The target is a bacterial CYTH domain-containing protein, and the binder is a nanobody; residues are numbered sequentially along each chain.

Target sequence: MGLEIERKFLVKKELLPKQLPEGDELEQGYLSVEPTVRVRLVTGHDGTRHAELTIKGRGQVSRPEFNYPIPHEDAEALLRMCSRTLRKVRRELGRFTLDHFRERDLWLAEIELGDERESFERPAWLAEEVTHDPDYSNSRLATPRRAG

Starting nanobody, the first template: QVQLQESGGGLVQAGGSLRLSCAASERSFRVFSMGWFRQGPGKEREFAAAISRRGYVTYYADSVKGRFTISRDNDKNTVYLQMNSLKPDDTAVYYCAATLSSLGRFYALERQYYYWGQGTQVTVSS

Here is the predicted structure of the unmutated complex.
Amino acid sequence: MGLEIERKFLVKKELLPKQLPEGDELEQGYLSVEPTVRVRLVTGHDGTRHAELTIKGRGQVSRPEFNYPIPHEDAEALLRMCSRTLRKVRRELGRFTLDHFRERDLWLAEIELGDERESFERPAWLAEEVTHDPDYSNSRLATPRRAG
Amino acid sequence: QVQLQESGGGLVQAGGSLRLSCAASERSFRVFSMGWFRQGPGKEREFAAAISRRGYVTYYADSVKGRFTISRDNDKNTVYLQMNSLKPDDTAVYYCAATLSSLGRFYALERQYYYWGQGTQVTVSS
Repeated sequence: MGLEIERKFLVKKELLPKQLPEGDELEQGYLSVEPTVRVRLVTGHDGTRHAELTIKGRGQVSRPEFNYPIPHEDAEALLRMCSRTLRKVRRELGRFTLDHFRERDLWLAEIELGDERESFERPAWLAEEVTHDPDYSNSRLATPRRAG
Repeated sequence: QVQLQESGGGLVQAGGSLRLSCAASERSFRVFSMGWFRQGPGKEREFAAAISRRGYVTYYADSVKGRFTISRDNDKNTVYLQMNSLKPDDTAVYYCAATLSSLGRFYALERQYYYWGQGTQVTVSS
């Protein structure tokens, strides 16, 4: 039985293709960081919308992750209650998810692997791995919510 | 709201094959991880297979590994379960399920999946 492994990388943005696939808009905020209580609103490039509430358990032997779809209107209200938020555009580029954090002018790439030792092609735009760098966690990349 | 509809069930002799399909009503199908669960007569519902949002990572219960293959076509908003070398013990109602979460180590937990289809019956005769 394989475990899902996600690895995260910095991106050499100057080497990205000039034309990128259409992206989804993600807005997310944290009602709590530890334990994690996160609200996420996704607006697809085709106009569809999804929102979710995520709760992750603390450092225990088992840490279940609970994800609940919530109404879009509730997600908007909950996001206004969050002290820290982020906005990003998520694109799919080959096997990678490419996230652009517009507020920070930061690009991160993620790849989902079925095995820790699975090899993958490294595009020219892939830079240093930051999988275990806490400075690049979504909760740390979130910033104080801007007024209006 | 995503609505899921399974099809492709039926009666098959042991050793035979079936292909189940699950069509989603939602245009943003690609944002969902997908799973197949099954419930045999008098049994609790159990995990069979799951596939990540983009289809690159798959998971299987030990009881079906090597015989079943999960796949997806995000352009058709459809997930598939190819079932080969069927055994009478594979007789069950098969349910398609969806979640917004990445699957991680909780891919087999029913409560991680919020949207469920109505199920399709697969009967494998001796």

Every structure and every effect on binding described here was computed from models, and none was measured in an experiment.

The first mutant combined Glu26Ser + Tyr56Gln + Val57Ala + Ser102Tyr, touching all three binding loops. The combination was predicted to make binding weaker, so the template stayed as it was. In the template, Glu26 in the first loop packed against the target's His50, while Tyr56 and Val57 in the second loop lay on Arg95 and on Glu112 and Leu113. Ser102, in the third loop, made only slight contact with Glu4 and Glu65. The mutant could not be placed with confidence, so its new contacts can't be read. Trimming Val57 to alanine may have cost apolar contact, but four swaps together don't show which one mattered.

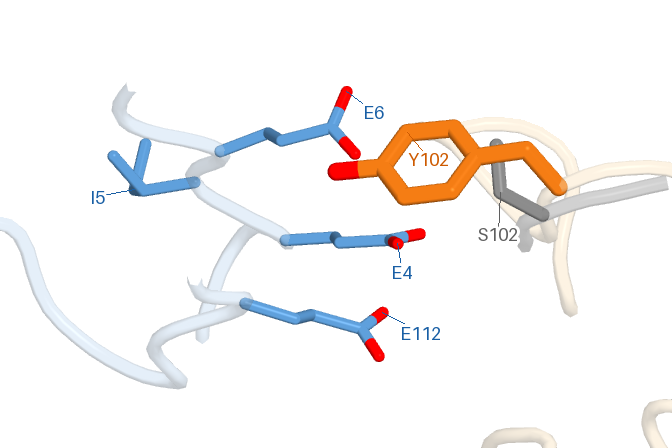
Close-up of Ser102Tyr laid onto the earlier design's pose, with the old side chain in gray, the new one in orange and the target's Glu4, Ile5, Glu6 and Glu112 in blue. The close-ups each come from a single predicted structure, whose polar contacts are dashed; the discussion ignores those that don't recur across predictions.

Next came Tyr56His + Val57Tyr, two neighbors in the second loop. With these swaps, the binder was predicted to rank far below the template, which was kept. Tyr56 had covered Arg95, and Val57 had nestled against Glu112 and Leu113. Again the model gave no trustworthy placement. One plausible reading is that tyrosine was too bulky for the place held by the compact valine, though the histidine swap came with it.

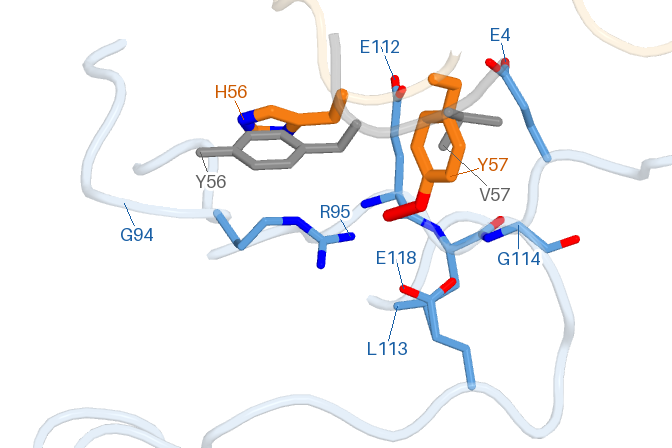
Close-up of Tyr56His and Val57Tyr, with the target's Glu4, Gly94, Arg95, Glu112, Leu113, Gly114 and Glu118.

The third mutant carried Arg27Ser + Tyr56Ser + Ser101Asp + Tyr107Lys. It behaved in the predictions as a badly compromised binder, and none of it was carried forward. The template's Arg27 side chain had hydrogen-bonded to the backbone of Asp46, Tyr56 had covered Arg95, Ser101 had both hydrogen-bonded to and packed on Asn67, and Tyr107 had rested on Met1. No reliable pose emerged to show what replaced these contacts. The loss of several at once may explain the drop, but the blame can't be divided.

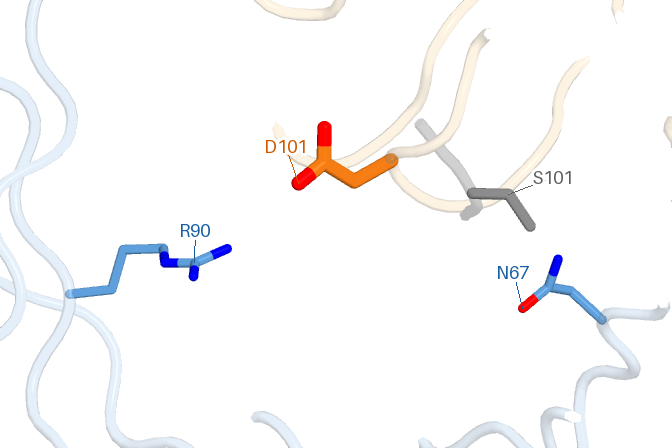
Close-up of Ser101Asp laid onto the earlier design's pose, with the target's Asn67 and Arg90.

Tyr56Phe + Arg105Ser followed, one swap in the second loop and one in the third. Modeling suggested that the binder retained its affinity for the target, and the template was left unchanged. Phe56 still packed on Arg95, so the aromatic ring probably sufficed there without the hydroxyl. Arg105 had only grazed Leu3, Val61, Ser62 and Arg63, and Ser105 kept a slight touch on Leu3. The pose shifted: the binder's Arg30 gained a salt bridge with Asp46 but lost its hydrogen bond to His45, and the contacts of Glu26 with His50 and Ser28 with Thr48 disappeared.

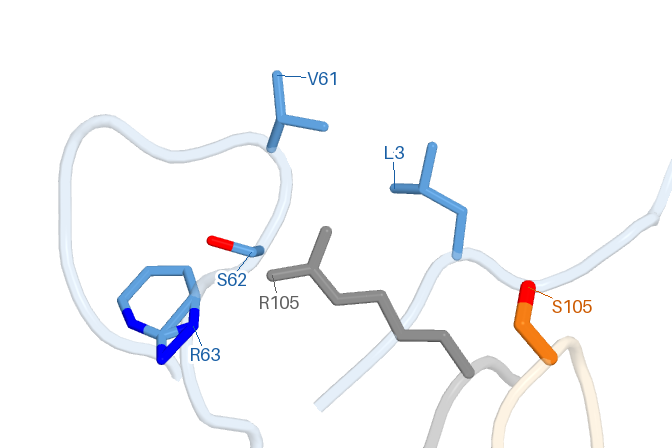
Close-up of Arg105Ser, with the target's Leu3, Val61, Ser62 and Arg63.

Phe106Trp + Arg111Ser then changed two residues of the third loop. Together they were predicted to make binding no different, and the template stood. Phe106 had packed on Arg63, Pro64 and Glu65, whereas Trp106 found no steady partner. Arg111 had merely brushed Phe66, and Ser111 did not touch the target steadily. Contacts from Glu26, Ser28 and Ser52 were lost too, so the contacts don't explain why the prediction held level.

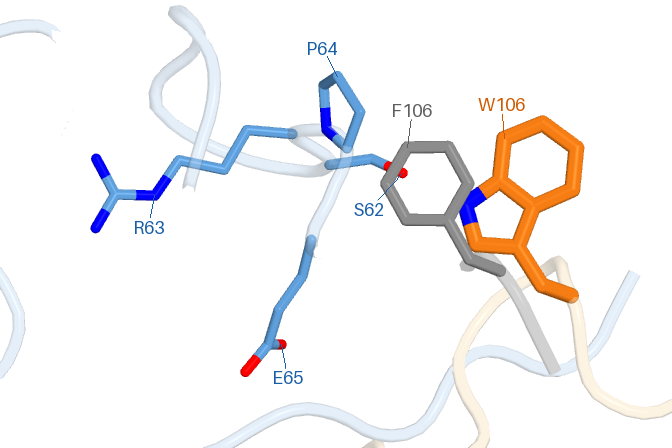
Close-up of Phe106Trp, with the target's Ser62, Arg63, Pro64 and Glu65.

In Ser28Arg + Arg30Lys + Phe106Leu + Tyr107Asp, two swaps fell in the first loop and two in the third. With them, the binder was predicted to rank alongside the template, which was retained. Ser28 had hydrogen-bonded to Thr48; Arg28 instead formed a salt bridge with Asp24 and packed on His50. Lys30 kept the salt bridge Arg30 had made with Asp24, but not the hydrogen bond to His45. Leu106 only skimmed Glu65, and Asp107 lost the contact with Met1. Preserving positive charge beside Asp24 may have helped offset the losses.

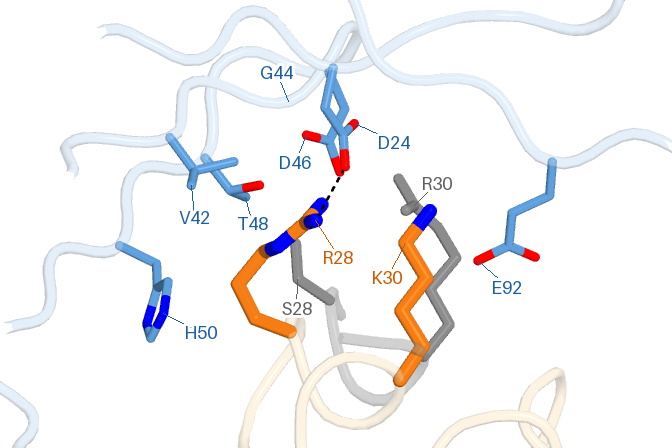
Close-up of Ser28Arg and Arg30Lys, with the target's Asp24, Val42, Gly44, Asp46, Thr48, His50 and Glu92.

Arg54Asp was a single swap in the second loop. The mutant behaved as a compromised binder in the predictions, and Arg54 remained in the template. That arginine had packed on Glu92 and Phe96, formed a salt bridge with Glu92, and hydrogen-bonded through its side chain to the backbone of Gly94, Arg95 and Phe96. No confident placement was available for Asp54. Still, this swap was tested alone, and the likely reason is simple: an acid cannot form a salt bridge with Glu92 and should be repelled by it.

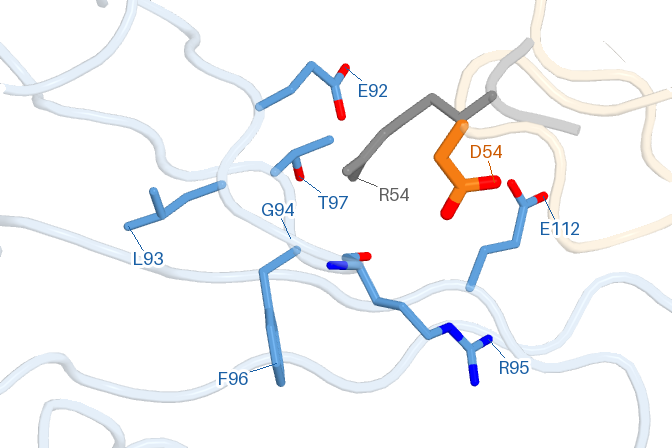
Close-up of Arg54Asp, with the target's Glu92, Leu93, Gly94, Arg95, Phe96, Thr97 and Glu112.

The next mutant joined Ser52Arg + Arg54Tyr in the second loop to Tyr107Phe + Tyr114Arg in the third. Modeling suggested that the binder lost much of its affinity for the target, so the template did not change. Ser52 had hydrogen-bonded to Glu112, Tyr107 had lain on Met1, and Tyr114 had packed on Pro69. The new arrangement could not be modelled confidently. Tyrosine at 54 lacks the positive charge that had paired with Glu92, which probably contributed, though the other swaps may have done harm as well.

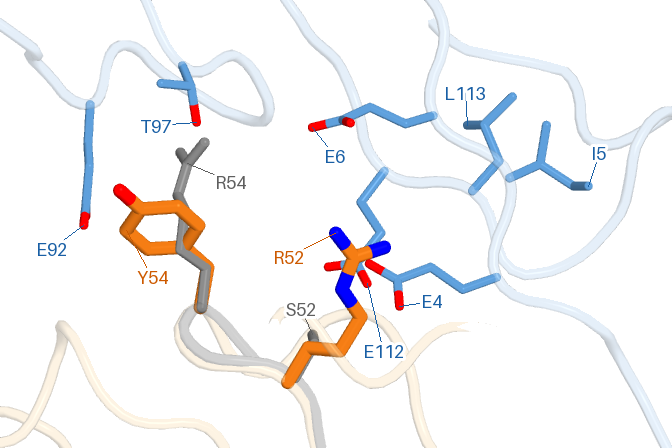
Close-up of Ser52Arg and Arg54Tyr laid onto the earlier design's pose, with the target's Glu4, Ile5, Glu6, Glu92, Thr97, Glu112 and Leu113.

Arg30His + Tyr56Ala paired a first-loop swap with one in the second loop. The pair was predicted to make binding no different, and the template carried on. His30 hydrogen-bonded to Asp24 and packed on Glu92, replacing the arginine's salt bridge with Asp24 and hydrogen bond to His45. Ala56 barely reached Arg95 and Glu112. The retained polar link to Asp24 may have softened the change, as may new hydrogen bonds from Gln112 to Asn67 and from Tyr114 to Glu52.

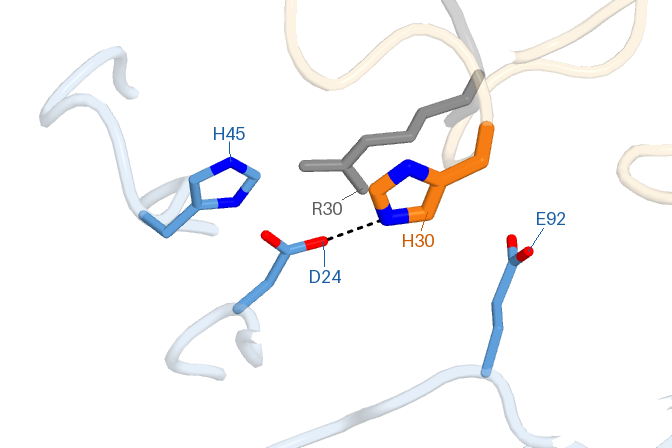
Close-up of Arg30His, with the target's Asp24, His45 and Glu92.

Then came Glu26Pro + Tyr59Lys + Leu100Met + Phe106Met. With these four, the binder was predicted to rank alongside the template, and none was adopted. Pro26 packed on Thr48 and His50. Lys59 just touched Leu3, losing the hydrogen bond Tyr59 had made to the backbone of Glu4, and Met106 only grazed Arg63. In the third loop, Leu100 had packed on Glu52; Met100 reached Val42, His50, Ala51 and Glu52. Its flexible, apolar side chain plausibly compensated for contacts lost elsewhere.

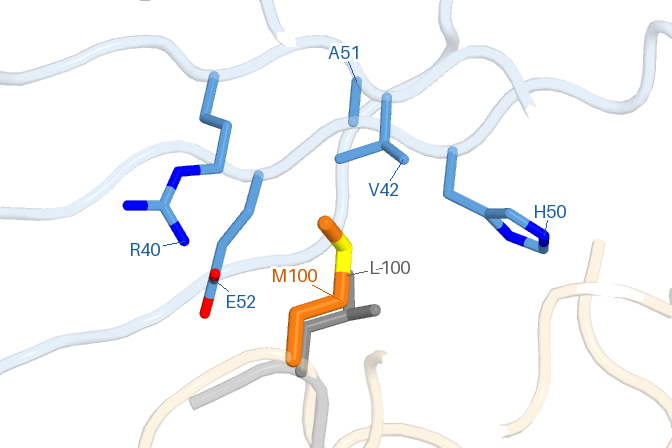
Close-up of Leu100Met, with the target's Arg40, Val42, His50, Ala51 and Glu52.

Val31Phe + Phe106Trp changed one residue in the first loop and one in the third. This mutant behaved as an improved binder in the predictions, and both swaps entered the template. Val31 had barely met Asp24 and His50, while Phe31 packed on Val42, Thr48 and His50. Trp106 again lacked a steady target contact. The larger aromatic surface at 31 is the likelier source of the gain, since Phe106Trp had been part of a neutral mutant earlier, but neither swap was tested alone.

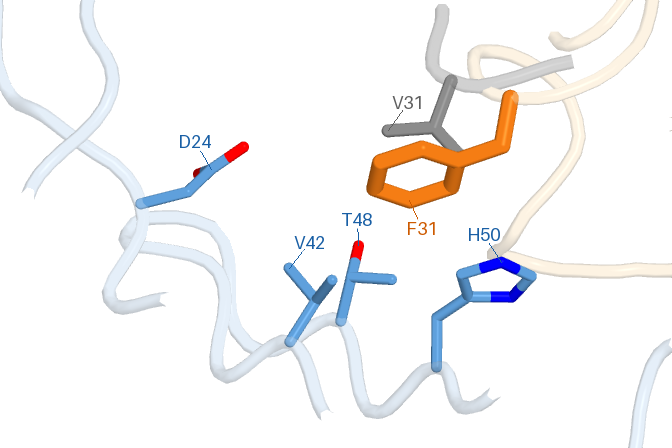
Close-up of Val31Phe, with the target's Asp24, Val42, Thr48 and His50.

Phe31Asn + Tyr59Glu was built on that new template. Modeling suggested that the binder lost a great deal of affinity for the target, and both swaps were dropped. Asn31 hydrogen-bonded to Asp24 but gave up the packing on Val42, Thr48 and His50. Glu59 only brushed Leu3, where Tyr59 had made no steady contact. Arg30 also lost its salt bridge with Asp46, and Val57 its packing on Glu112 and Leu113. A small polar side chain probably could not replace the phenylalanine ring, although Glu59 may share responsibility.

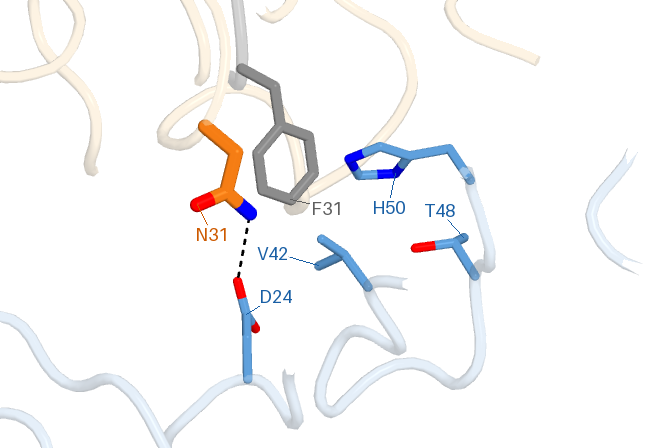
Close-up of Phe31Asn, with the target's Asp24, Val42, Thr48 and His50.

Arg30Gln was tested by itself in the first loop. The swap was predicted to make binding weaker, so Arg30 stayed in the template. Arg30 had formed salt bridges with both Asp24 and Asp46, but Gln30 only touched Thr48. Glutamine is polar yet uncharged, so the loss of those charge pairs is the natural explanation.

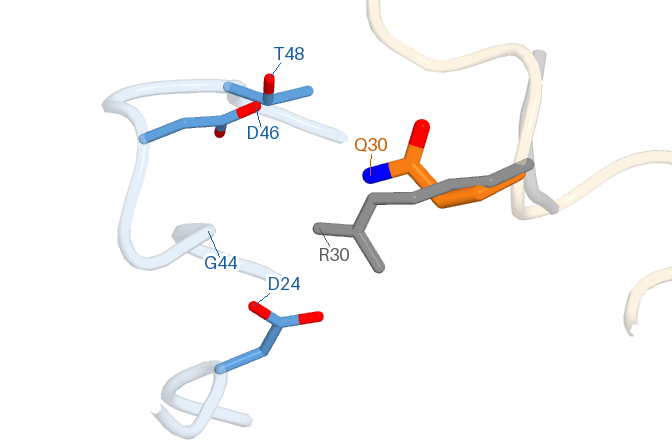
Close-up of Arg30Gln, with the target's Asp24, Gly44, Asp46 and Thr48.

Phe31Tyr + Ser52Tyr + Leu100Phe + Tyr115Ser spread changes across the three loops. With them, the binder was predicted to rank below the template, which was retained. Tyr31 moved to Asp24, packing on it and hydrogen-bonding to it, and left Val42, Thr48 and His50. Tyr52 packed on Glu4 and Glu112 in place of the serine's hydrogen bond to Glu112. Phe100 kept His50 but lost Tyr68 and Pro69, and Ser115 lost Pro69. Reduced apolar packing may account for the decline, without singling out one swap.

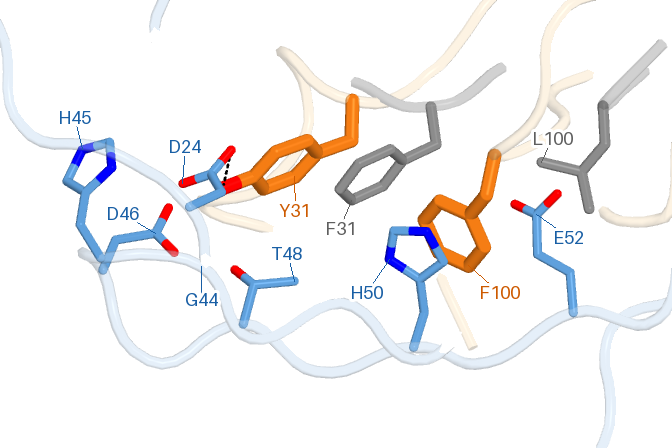
Close-up of Phe31Tyr and Leu100Phe, with the target's Asp24, Gly44, His45, Asp46, Thr48, His50 and Glu52.

Phe32Tyr was another lone swap in the first loop. The mutant behaved as an improved binder in the predictions, and Tyr32 joined the template. Phe32 had made no steady target contact, and Tyr32 only brushed Pro69. Elsewhere, Gln112 began packing on Met1 as Arg105 stopped doing so. These small differences don't explain the gain.

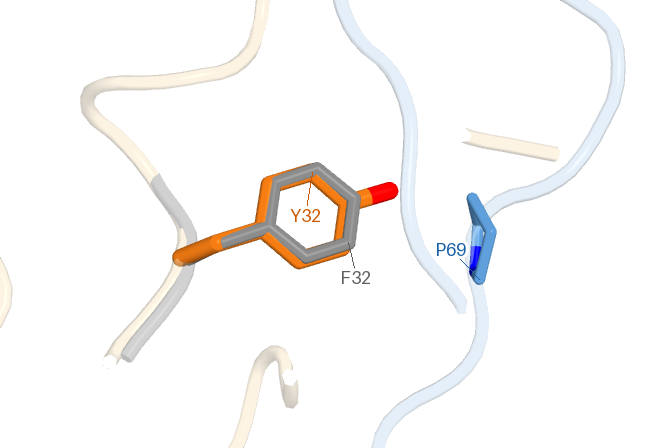
Close-up of Phe32Tyr, with the target's Pro69.

Phe31Gly + Tyr59Trp + Ser102Gln + Leu103Gln came next. Modeling suggested that the binder lost much of its affinity for the target, and the template was unchanged. Gly31 made no steady contact, ending the packing on Val42 and His50. Trp59 packed on Met1, Gly2 and Glu4, with a side-chain hydrogen bond to the backbone of Gly2. Gln102 and Gln103 made only slight contacts. The pose moved, costing Arg30 its salt bridge with Asp24 and Leu100 its packing on His50. Losing the aromatic side chain at 31 probably hurt, but the other swaps can't be excluded.

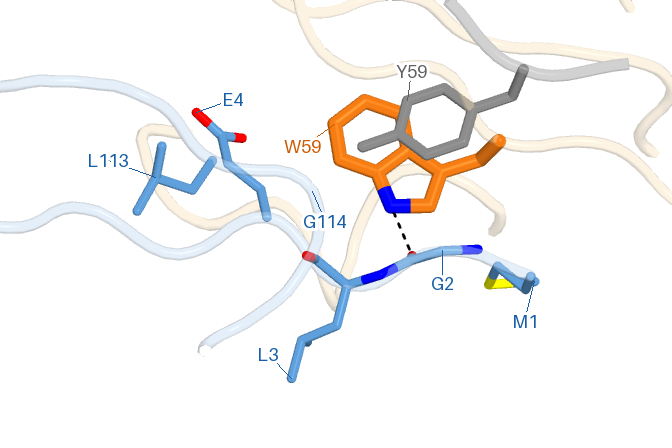
Close-up of Tyr59Trp, with the target's Met1, Gly2, Leu3, Glu4, Leu113 and Gly114.

Tyr59Arg + Leu103Pro + Trp106Phe + Tyr107Arg combined one second-loop swap with three in the third. Together they were predicted to make binding stronger, and all four were taken into the template. Arg59 hydrogen-bonded through its side chain to the backbone of Gly114, where Tyr59 had only brushed Leu113 and Gly114. Pro103 had no steady contact. Phe106, restoring the starting residue, touched Met1, Gly2 and Leu3 lightly, and Arg107 touched Met1 and Gly2. Arg27 also gained a salt bridge with Asp46. The added polar and charged contacts may have helped, but the four contributions remain unresolved.

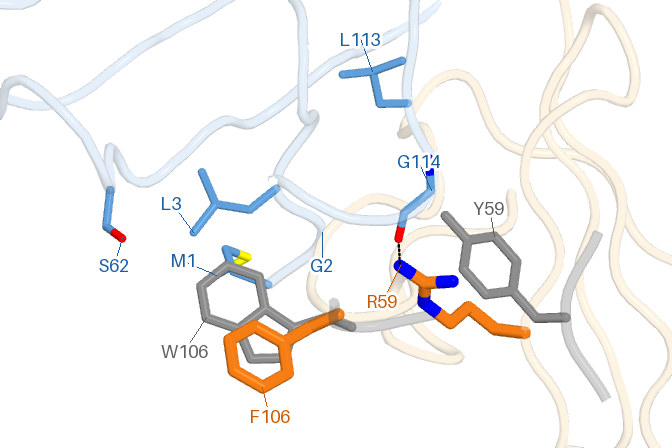
Close-up of Tyr59Arg and Trp106Phe, with the target's Met1, Gly2, Leu3, Ser62, Leu113 and Gly114.

That mutant was the overall best, predicted to bind far better than the starting nanobody. It differed from the start by Val31Phe, Phe32Tyr, Tyr59Arg, Leu103Pro and Tyr107Arg.

Best design's sequence: QVQLQESGGGLVQAGGSLRLSCAASERSFRFYSMGWFRQGPGKEREFAAAISRRGYVTRYADSVKGRFTISRDNDKNTVYLQMNSLKPDDTAVYYCAATLSSPGRFRALERQYYYWGQGTQVTVSS

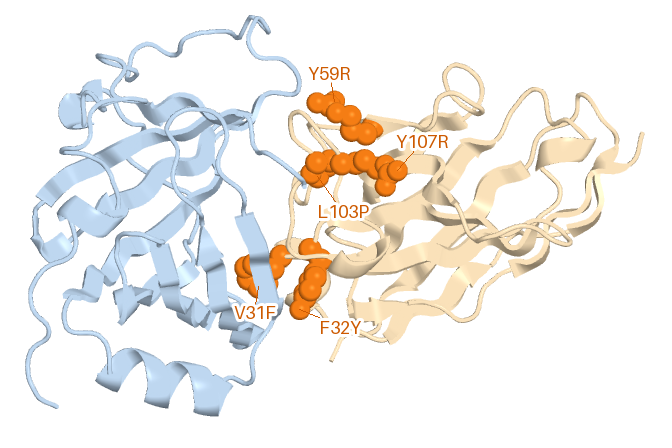
The whole final complex, with the target in pale blue, the binder in pale orange, and the side chains that differ from the start as orange spheres.

For this target, the predictions favor positive charge facing its acidic residues. Arg54 is the clearest case: it answers Glu92 and the neighboring backbone, and the lone swap to aspartate was predicted to weaken binding. At position 30, arginine pairs with Asp24 and Asp46. Lysine or histidine was tolerated in combination with other swaps, whereas glutamine alone was unfavorable, so a side chain that keeps hold of Asp24 looks advisable. Arg27, beside Asp46, fits the same pattern, though its replacement was never isolated.

The predictions also favor phenylalanine at 31, against Val42, Thr48 and His50. Asparagine, tyrosine and glycine there all appeared in weaker mutants, always with other changes. Tyr32 was favored on its own, for reasons the contacts leave unclear. Leu100, Tyr114 and Tyr115 supply apolar and aromatic surface around His50, Tyr68 and Pro69; methionine was tolerated at 100 within a neutral combination. Compact Val57 and small, polar Ser52 are sensible to keep beside Glu112, with the caution that their replacements were tested only in groups.

Position 56 is more forgiving, since phenylalanine and alanine both appeared in neutral mutants. Position 106 also accepted several apolar side chains. Arginine at 59 came with the best prediction, while glutamate and tryptophan there accompanied large losses, but none of these was isolated. Above all, the predictions advise against placing an acid opposite Glu92, removing the charge at 30, or giving up the aromatic packing at 31 for a small or polar side chain.